The binder covered a largely hydrophobic surface on a winged helix-turn-helix domain-containing protein from Chitinophagaceae, made of a phenylalanine-rich helix, a second helix with the loop leading into it, and a strand near the C-terminus. All structures and binding outcomes described here were computed, not measured.

Target sequence: MRNIYEQIQELEGIPGLSKHEQFVQGIINSINAKTLGRGDLLPSVNQLIYKLGFARETIAKGYKELVERGIVQSQNRKGFYVSSDDTGQQLKVALLLYAFDTFQETFYKTFRARLGDNIHIDVFFHHNNIEIFEAIIASTKGRYGMYV

Starting binder, a 77-residue minibinder: SDKIRLLTLKEVVEEFEDAVEEGSSVLVIPASIKGPGYLVLPIKFKSRSLENIDEIVDRTIAGMERVREARKKLEAQ

This is the structural model for those sequences.
């Protein structure tokens, strides 16, 4: 099983992947591969600089993103640790709307703009039908991190 | 109510039905937690109009963060 540093390093050279994205995806891959689990302490910023040769601000940006996504948590003076092992579902939101109309189109556009490109949003329409609403949630179990 | 509650799927559907009747509610529901239930946060507005769309979106996103934090607390137990 490859360690955290190896999983980050193997992403080197991929076109369009910045170094902070390389760091973030390497951590996600380590969690998905069970090399990291919930509650595990992550390497310090200094350890990552030493091992990977990345700039301090690159690593800090990557940890900030992981914290914002709920994958990692910072603890006062103790460092960073894994707070969730469910990295795929936190990237996906199911937006359950009444129907396609001007209000809901505007909501979607504003909502998507505020969440940014890193959140995958799928839209479903239920027309206030409780059977359709229930079926959407039941049939999509395991595919989304949140319904809105 | 502004409280996050742990509900069964049947209870989630009941919250949806209530939200439809109120006409000014948004539900924030994590897709799953370990165990049998769903954390649910109803978010209520005076009205749903384009005039307050920014407020509705902002409060929805804040609610998503609250639900995410509540999930972390449950998983820490």
């Amino acid at each position: 099983m490859r360690n955290i540093y190896e999983q980050i390093q193997e992403l080197e050279g991929i076109p369009g992947l910045s170094k902070h994205e390389q760091f973030v995806q390497g951590i996600i891959n380590s969690i998905n591969a069970k090399t990291l689990g919930r509650g595990d302490l992550l390497p310090s910023v200094n350890q990552l600089i030493y091992k990977l040769g990345f700039a301090r601000e690159t690593i800090a940006k990557g940890y900030k993103e992981l914290v914002e996504r709920g994958i990692v948590q910072s603890q006062n003076r103790k460092g960073f640790y894994v707070s969730s092992d469910d990295t795929g579902q936190q990237l996906k939101v199911a937006l359950l709307l009444y129907a396609f109309d001007t209000f809901q189109e505007t909501f979607y556009k504003t909502f998507r703009a505020r969440l940014g490109d890193n959140i995958h949003i799928d839209v479903f329409f239920h027309h206030n039908n409780i059977e359709i609403f229930e079926a959407i949630i039941a049939s999509t179990k395991g595919r989304y991190g949140m319904y809105v | 109510s502004d409280k996050i509650r742990l509900l069964t799927l049947k209870e989630v559907v009941e919250e949806f039905e209530d939200a439809v009747e109120e006409g000014s509610s948004v539900l924030v529901i994590p897709a799953s937690i370990k165990g049998p239930g769903y954390l649910v946060l109803p978010i209520k507005f005076k009205s749903r109009s384009l005039e307050n769309i920014d407020e509705i979106v902002d409060r929805t996103i804040a609610g998503m963060e609250r639900v995410r934090e509540a999930r972390k607390k449950l998983e820490a137990q």

At the start, the binder's helix 1 lay against the target's His126, Asn128, Ile130, Phe133, Glu134 and Ile137. Its helix 2 ran along the target's Phe103, Phe107, Phe111 and Leu115 to Met146, with two aspartates pairing with the target's Arg114. Each variant carried two binder mutations on top of the running best, initially this starting design.

Engineered into the running best, I29Y+K72Y loosened predicted binding. In strand 2, the binder's Ile29 had only grazed the target's Met146, whereas tyrosine lay against both Gly145 and Met146. Position 72, in helix 2, made no lasting contact either way. The added contact does not explain the loss, though a ring may be awkward where a β-branched residue suited the strand.

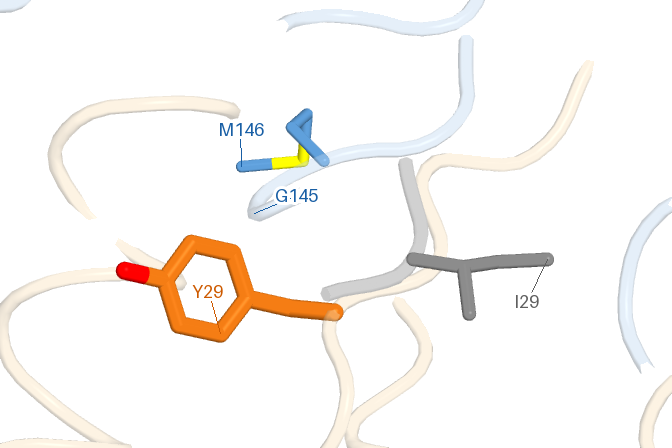
I29Y beside the target's Gly145 and Met146, with the old side chain gray, the new one orange and target residues blue. Each close-up shows one of several predicted models, with close polar atoms joined by dashes; the text goes by what most predictions agree on, which may be fewer bonds.

Relative to the running best, R48G+R71K made the modelled interaction neither stronger nor weaker. The binder's loop residue Arg48 had rested on the target's Phe103, which glycine hardly reached, and lysine at 71 in helix 2 lost a faint contact with the target's Gly145. Neither arginine appeared to contribute much.

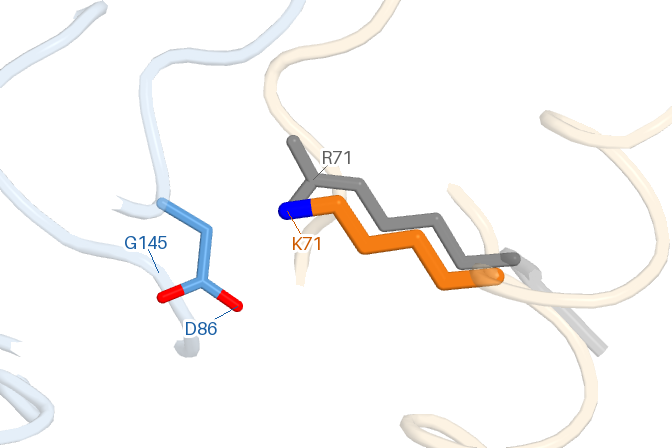
R71K with the target's Asp86 and Gly145.

F16S+S49K seemed to diminish predicted affinity. In helix 1, the binder's Phe16 had spanned the target's His126, Asn128, Ile130 and Phe133. Serine kept only Phe133, the pose shifted, and the binder's Val12 came off that same ring. Loop position 49 skimmed the target's Phe103 before and after. Serine may have been too short to support this end of the interface, although the lysine could share the blame.

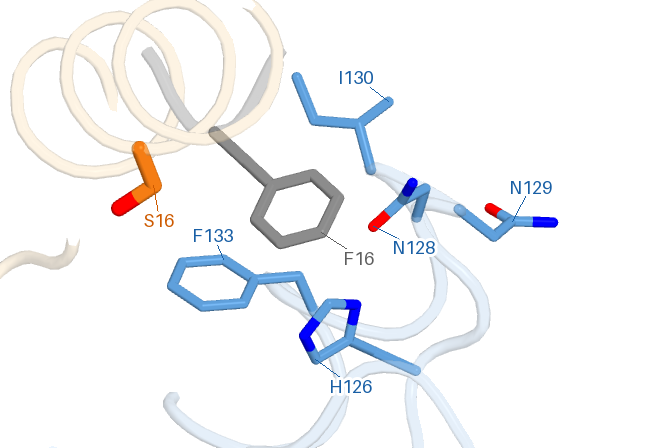
F16S with the target's His126, Asn128, Ile130 and Phe133.

The S49M+I53W variant was dropped, being predicted to bind worse. Tryptophan at 53, in helix 2, touched the same target residues as isoleucine: Phe103, Thr106 and Phe107. However, the binder's Arg48 and Leu50 both lost Phe103, Leu50 also lost Thr106, and Met49 found no stable partner. The bulky indole plausibly pushed the neighbouring loop off the target.

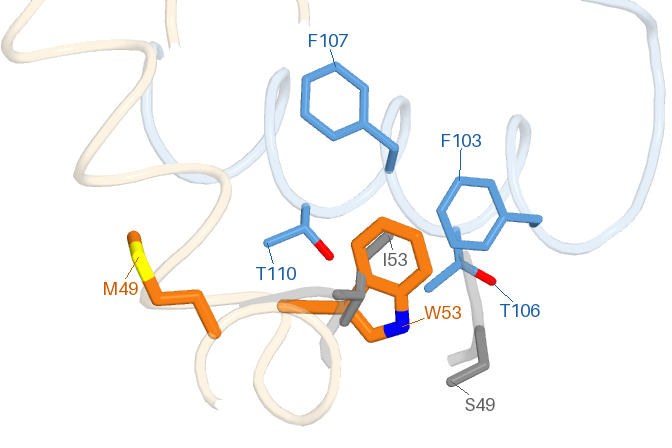
I53W and S49M with the target's Phe103, Thr106 and Phe107.

The thing to know about F16K+S24N is that it strengthened the computed interaction, and so became the running best. The binder's Lys16 kept only the target's Phe133 from the four partners of phenylalanine, while its Val13 gained the target's Ile130. Loop position 24 stayed clear of the target. Unlike serine, lysine can lay a long aliphatic stem on a ring while keeping its charge in water, but the contacts alone do not account for the gain.

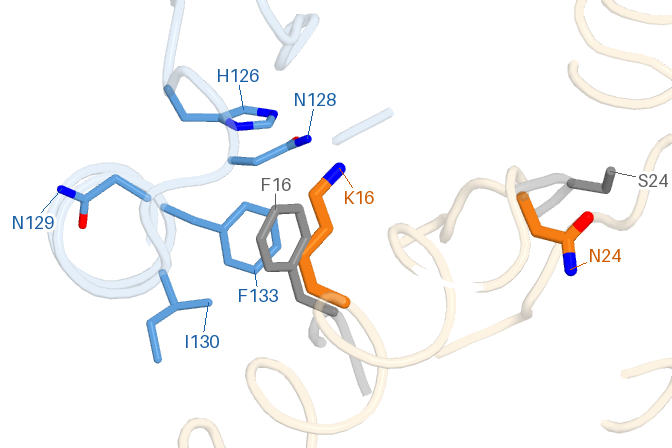
F16K and S24N with the target's His126, Asn128, Ile130 and Phe133.

Introduced into this new running best, I29W+E75T loosened modelled binding. Tryptophan at 29 added the target's Met146 to an existing contact with Gly145, but the binder's Arg68 lost Met146. Position 75, late in helix 2, was off the interface. As with tyrosine, a large ring here accompanied a loss, perhaps through crowding.

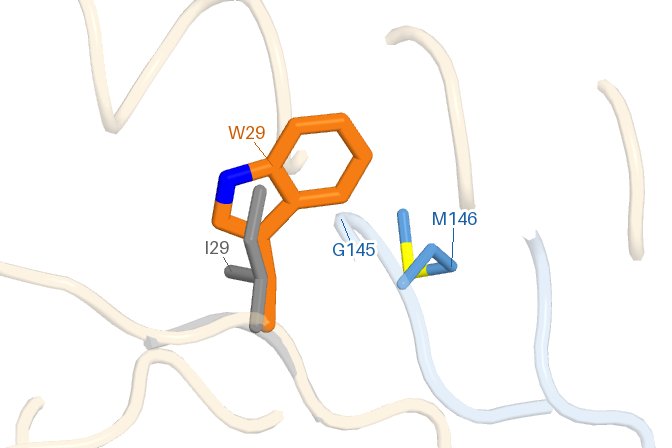
I29W with the target's Gly145 and Met146.

Compared with the running best, V20I+P36D made the predicted interaction stronger and was carried forward. Isoleucine at 20, in helix 1, met the target's Asn128 as valine had, with one more carbon available for packing. In a binder loop, Asp36 formed a salt bridge with the target's Lys141, which proline had merely brushed, while the binder's Gly35 lost a backbone hydrogen bond to that lysine. Either mutation could have supplied the gain.

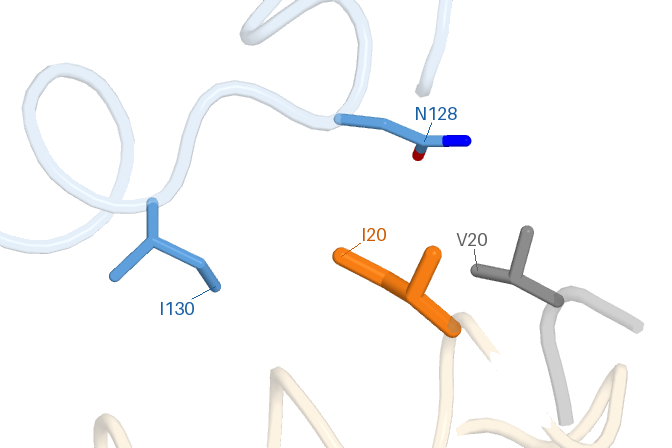
V20I with the target's Asn128 and Ile130.

K16R+I53V appeared to lower predicted affinity. The binder's Arg16 hydrogen-bonded to the target's His126 and kept Phe133, but gave up the Ile130 contact that lysine had by then acquired. Val53 still met the target's Phe103 and Thr106 but fell short of Phe107. Each mutation shed a hydrophobic contact, which the new hydrogen bond apparently did not repay.

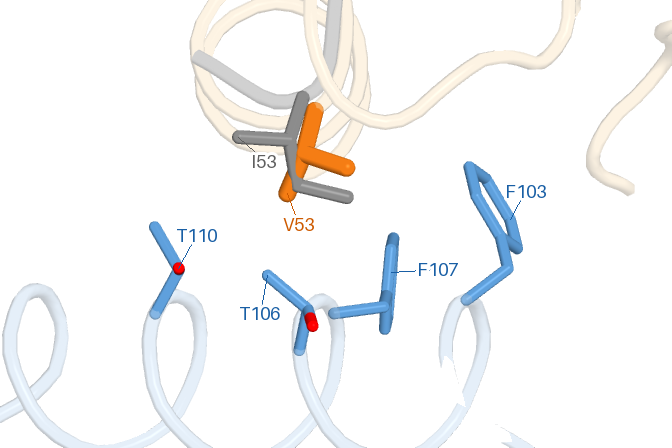
I53V with the target's Phe103, Thr106, Phe107 and Thr110.

The I53E+R68E variant was set aside, as it was expected to bind worse. The binder's Glu53 kept the target's Thr106 and hydrogen-bonded to the backbone of Phe107, but no longer packed against either phenylalanine, and the binder's Ile56 also lost Phe103. Further along helix 2, Glu68 scarcely reached the target's Leu91 and Met146, where arginine had rested. A carboxylate among aromatic rings is costly to strip of water, a likely source of the loss.

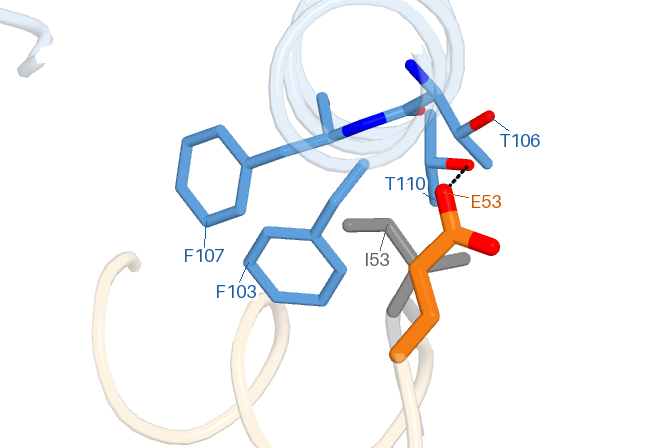
I53E with the target's Phe103, Thr106, Phe107 and Thr110.

The main point about D58Y+R71K is that it left the computed interaction much as it was. Tyrosine at 58, in helix 2, traded a salt bridge with the target's Arg114 for packing on its Leu17, Glu21 and Gln25, and the binder's Arg59 paired with Glu21. Lys71 again had no lasting contact. Either the new contacts compensated or the lost bridge mattered little.

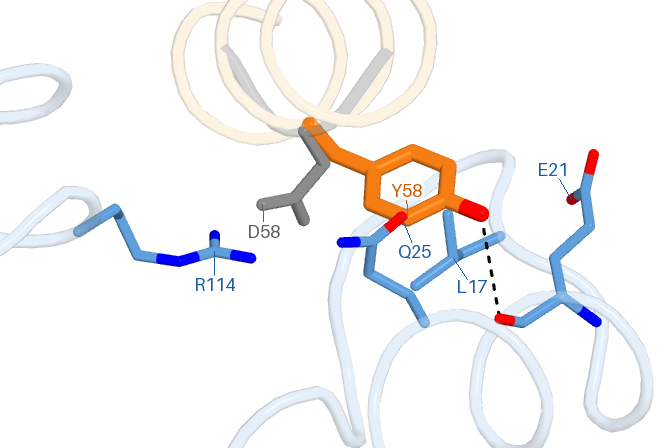
D58Y with the target's Leu17, Glu21, Gln25 and Arg114.

Built into the running best, I33G+T60I preserved predicted binding. Glycine removed the contacts of the binder's loop residue Ile33 with the target's Leu11 and Asn29. In helix 2, isoleucine at 60 sat on the target's Phe107 just as threonine had. The more hydrophobic side chain brought no evident benefit, unless it offset a loss at 33.

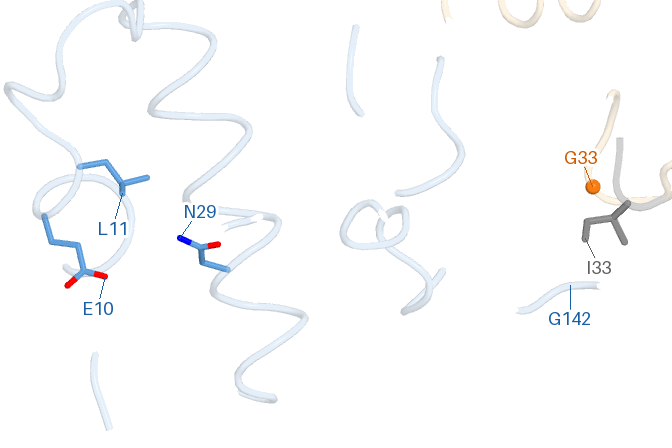
I33G with the target's Leu11 and Asn29.

Against the running best, E22D+A31P made the modelled interaction stronger, and the variant took its place. Neither position 22 in helix 1 nor position 31 in a loop touched the target steadily, before or after. Elsewhere, the binder's Lys16 gained the target's His126, Pro30 gained Gly145 and Val67 gained Met146. The binder's Leu9 left the target's Glu134 and Ile137, and the Asp36 salt bridge disappeared. The effect was presumably indirect, perhaps from proline stiffening the loop after strand 2.

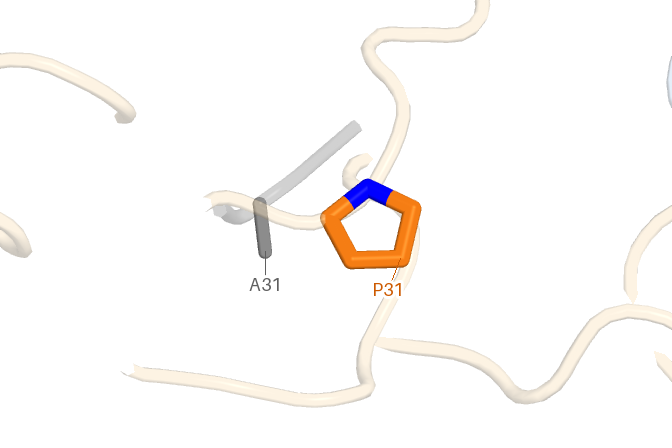
A31P, with no target residue near enough to be drawn.

V28A+I33T seemed to leave predicted affinity intact. In strand 2, the binder's Val28 had made a backbone hydrogen bond with the target's Tyr147. Alanine only grazed Met146 and Tyr147, and the binder's Leu27, Ile29 and Pro30 lost contacts too. Thr33 gave up the target's Leu17 and Gln25, isoleucine's partners in this pose. The binder's Leu9 returned to the target's Glu134 and Ile137, possibly compensating.

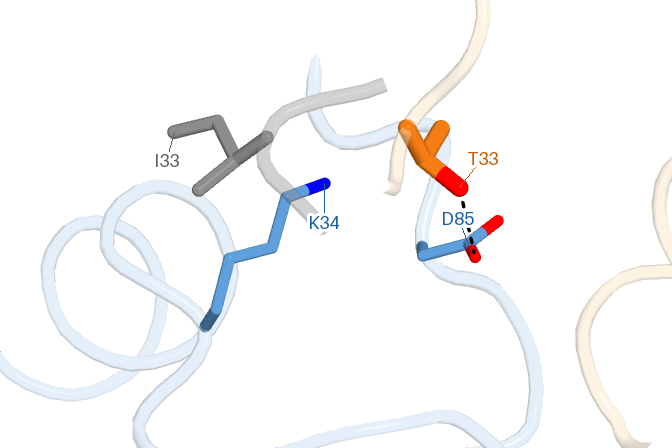
I33T with the target's Lys34 and Asp85.

The I33S+R68A variant brought no predicted gain or loss. The binder's Ser33 lost the target's Leu17 and Gln25, and Ala68 lost Leu91 and nearly all contact with Met146. Both side chains looked dispensable. That pointed to position 53 as the likelier cause of the I53E+R68E loss, though alanine does not test a negative charge at 68.

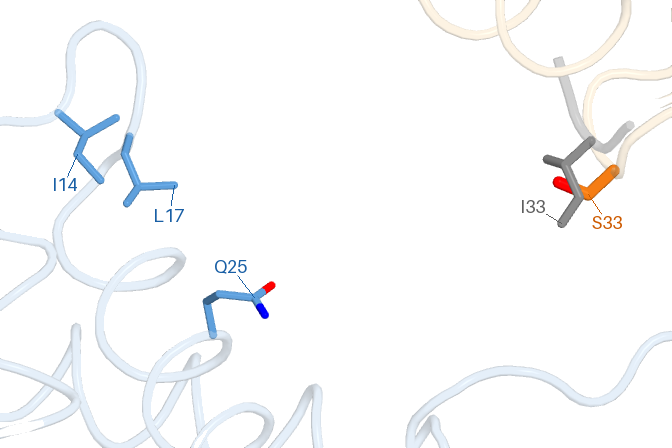
I33S with the target's Ile14, Leu17 and Gln25.

What mattered about I20V+P30I was that it weakened the computed interaction. The binder's Val20 still touched the target's Asn128. In the loop after strand 2, Ile30 moved onto the target's Met146, whereas proline had lain on Gly145 and Tyr147. The pose shifted and the binder's Val28 lost its backbone hydrogen bond. Since V28A+I33T had lost that bond without penalty, the shift or the return to valine may have counted for more.

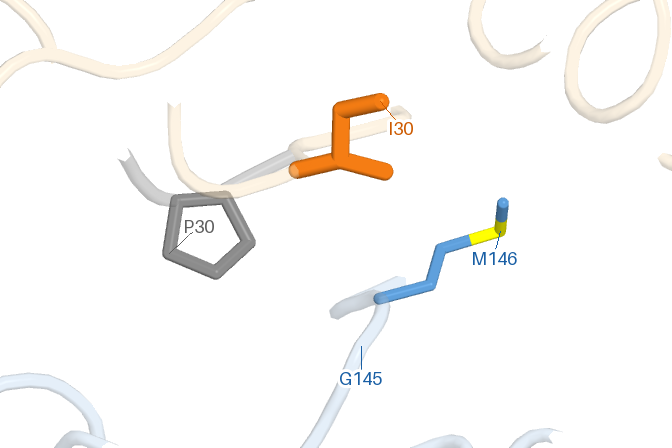
P30I with the target's Gly145 and Met146.

Added to the running best, V13W+K16R greatly loosened predicted binding. In helix 1, the binder's Val13 had sat on the target's Ile130 and Glu134, whereas tryptophan spread over Asn128, Asn129, Ile130 and Phe133. The binder's Arg16 hydrogen-bonded to the target's His126 and Leu96 backbone but again lost Ile130. The binder's Val12, Glu17 and Ile20 all lost their contacts, suggesting that the two larger side chains disturbed the seating of the helix.

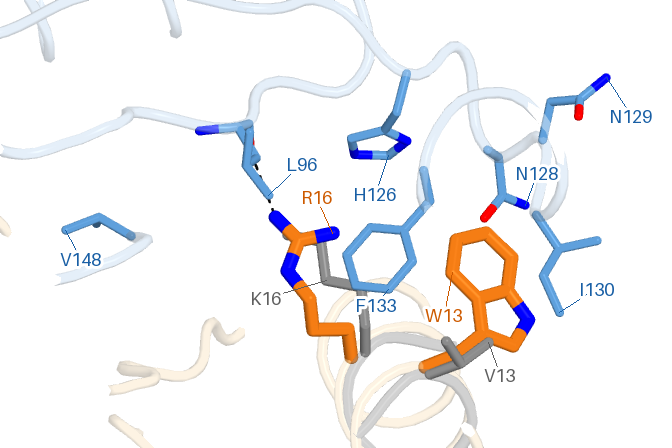
V13W and K16R with the target's Leu96, His126, Asn128, Ile130 and Phe133.

Relative to the running best, P30M+R48M left the modelled interaction about level. The binder's Met48 rested on the target's Phe103 as arginine had. Met30, like Ile30, moved onto the target's Met146, and the strand hydrogen bond was again lost. Proline was thus apparently replaceable, which hinted that valine at 20 contributed to the I20V+P30I loss.

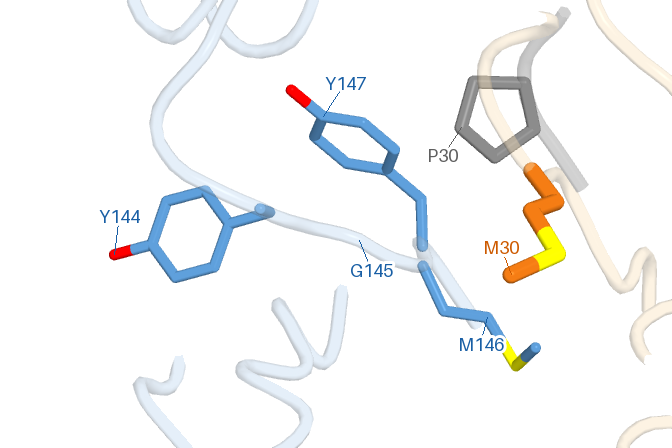
P30M with the target's Gly145, Met146 and Tyr147.

L50I+D58E appeared to leave predicted affinity unchanged. Isoleucine at the binder's loop position 50 kept the target's Phe103 and exchanged Thr106 for Thr102, while Glu58 retained the salt bridge with the target's Arg114. Both mutations conserved the local chemistry.

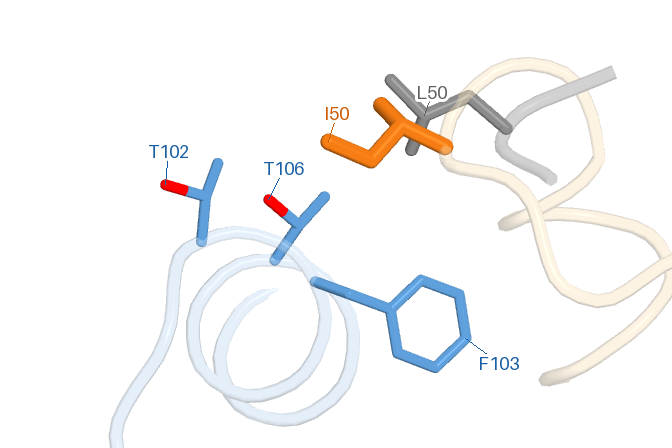
L50I with the target's Thr102, Phe103 and Thr106.

The best design overall carried F16K+S24N+V20I+P36D+E22D+A31P. It was predicted to bind far better than the starting design, with a confidently modelled interface.

Final binder: SDKIRLLTLKEVVEEKEDAIEDGNSVLVIPPSIKGDGYLVLPIKFKSRSLENIDEIVDRTIAGMERVREARKKLEAQ

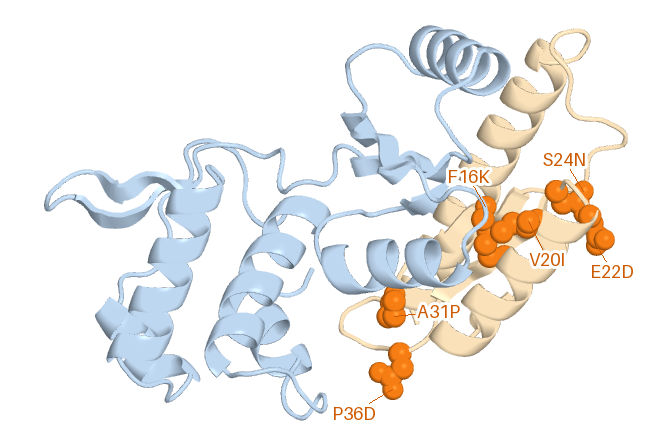
The final complex, with the target pale blue, the binder pale orange and side chains that differ from the start shown as orange spheres.

The predictions favored a binder that covers the target's Phe103, Phe107, Phe111 and Leu115 with aliphatic side chains from helix 2: Ile53, Ile56, Val57 and Ile61, followed by Met64 reaching the target's Met146 and Val148. Of these, only position 53 was varied, and variants with a larger, smaller or charged residue there all fared worse. The binder's Asp54, also never varied, paired with the target's Arg114, while position 58 accepted glutamate or tyrosine. Against the target's His126, Asn128, Ile130 and Phe133, the favored helix 1 had a compact valine at 13, lysine at 16 and isoleucine at 20. Aspartate at 22 and 36, asparagine at 24 and proline at 31 came with predicted gains despite making no steady contact in the final model, and binder positions 33, 48 and 71 were tolerant.

Because mutations came in pairs, individual assignments remained inferences. With that limit, the predictions argued against large aromatics at binder positions 13, 29 and 53, serine or arginine at 16, and a carboxylate facing the target's phenylalanines.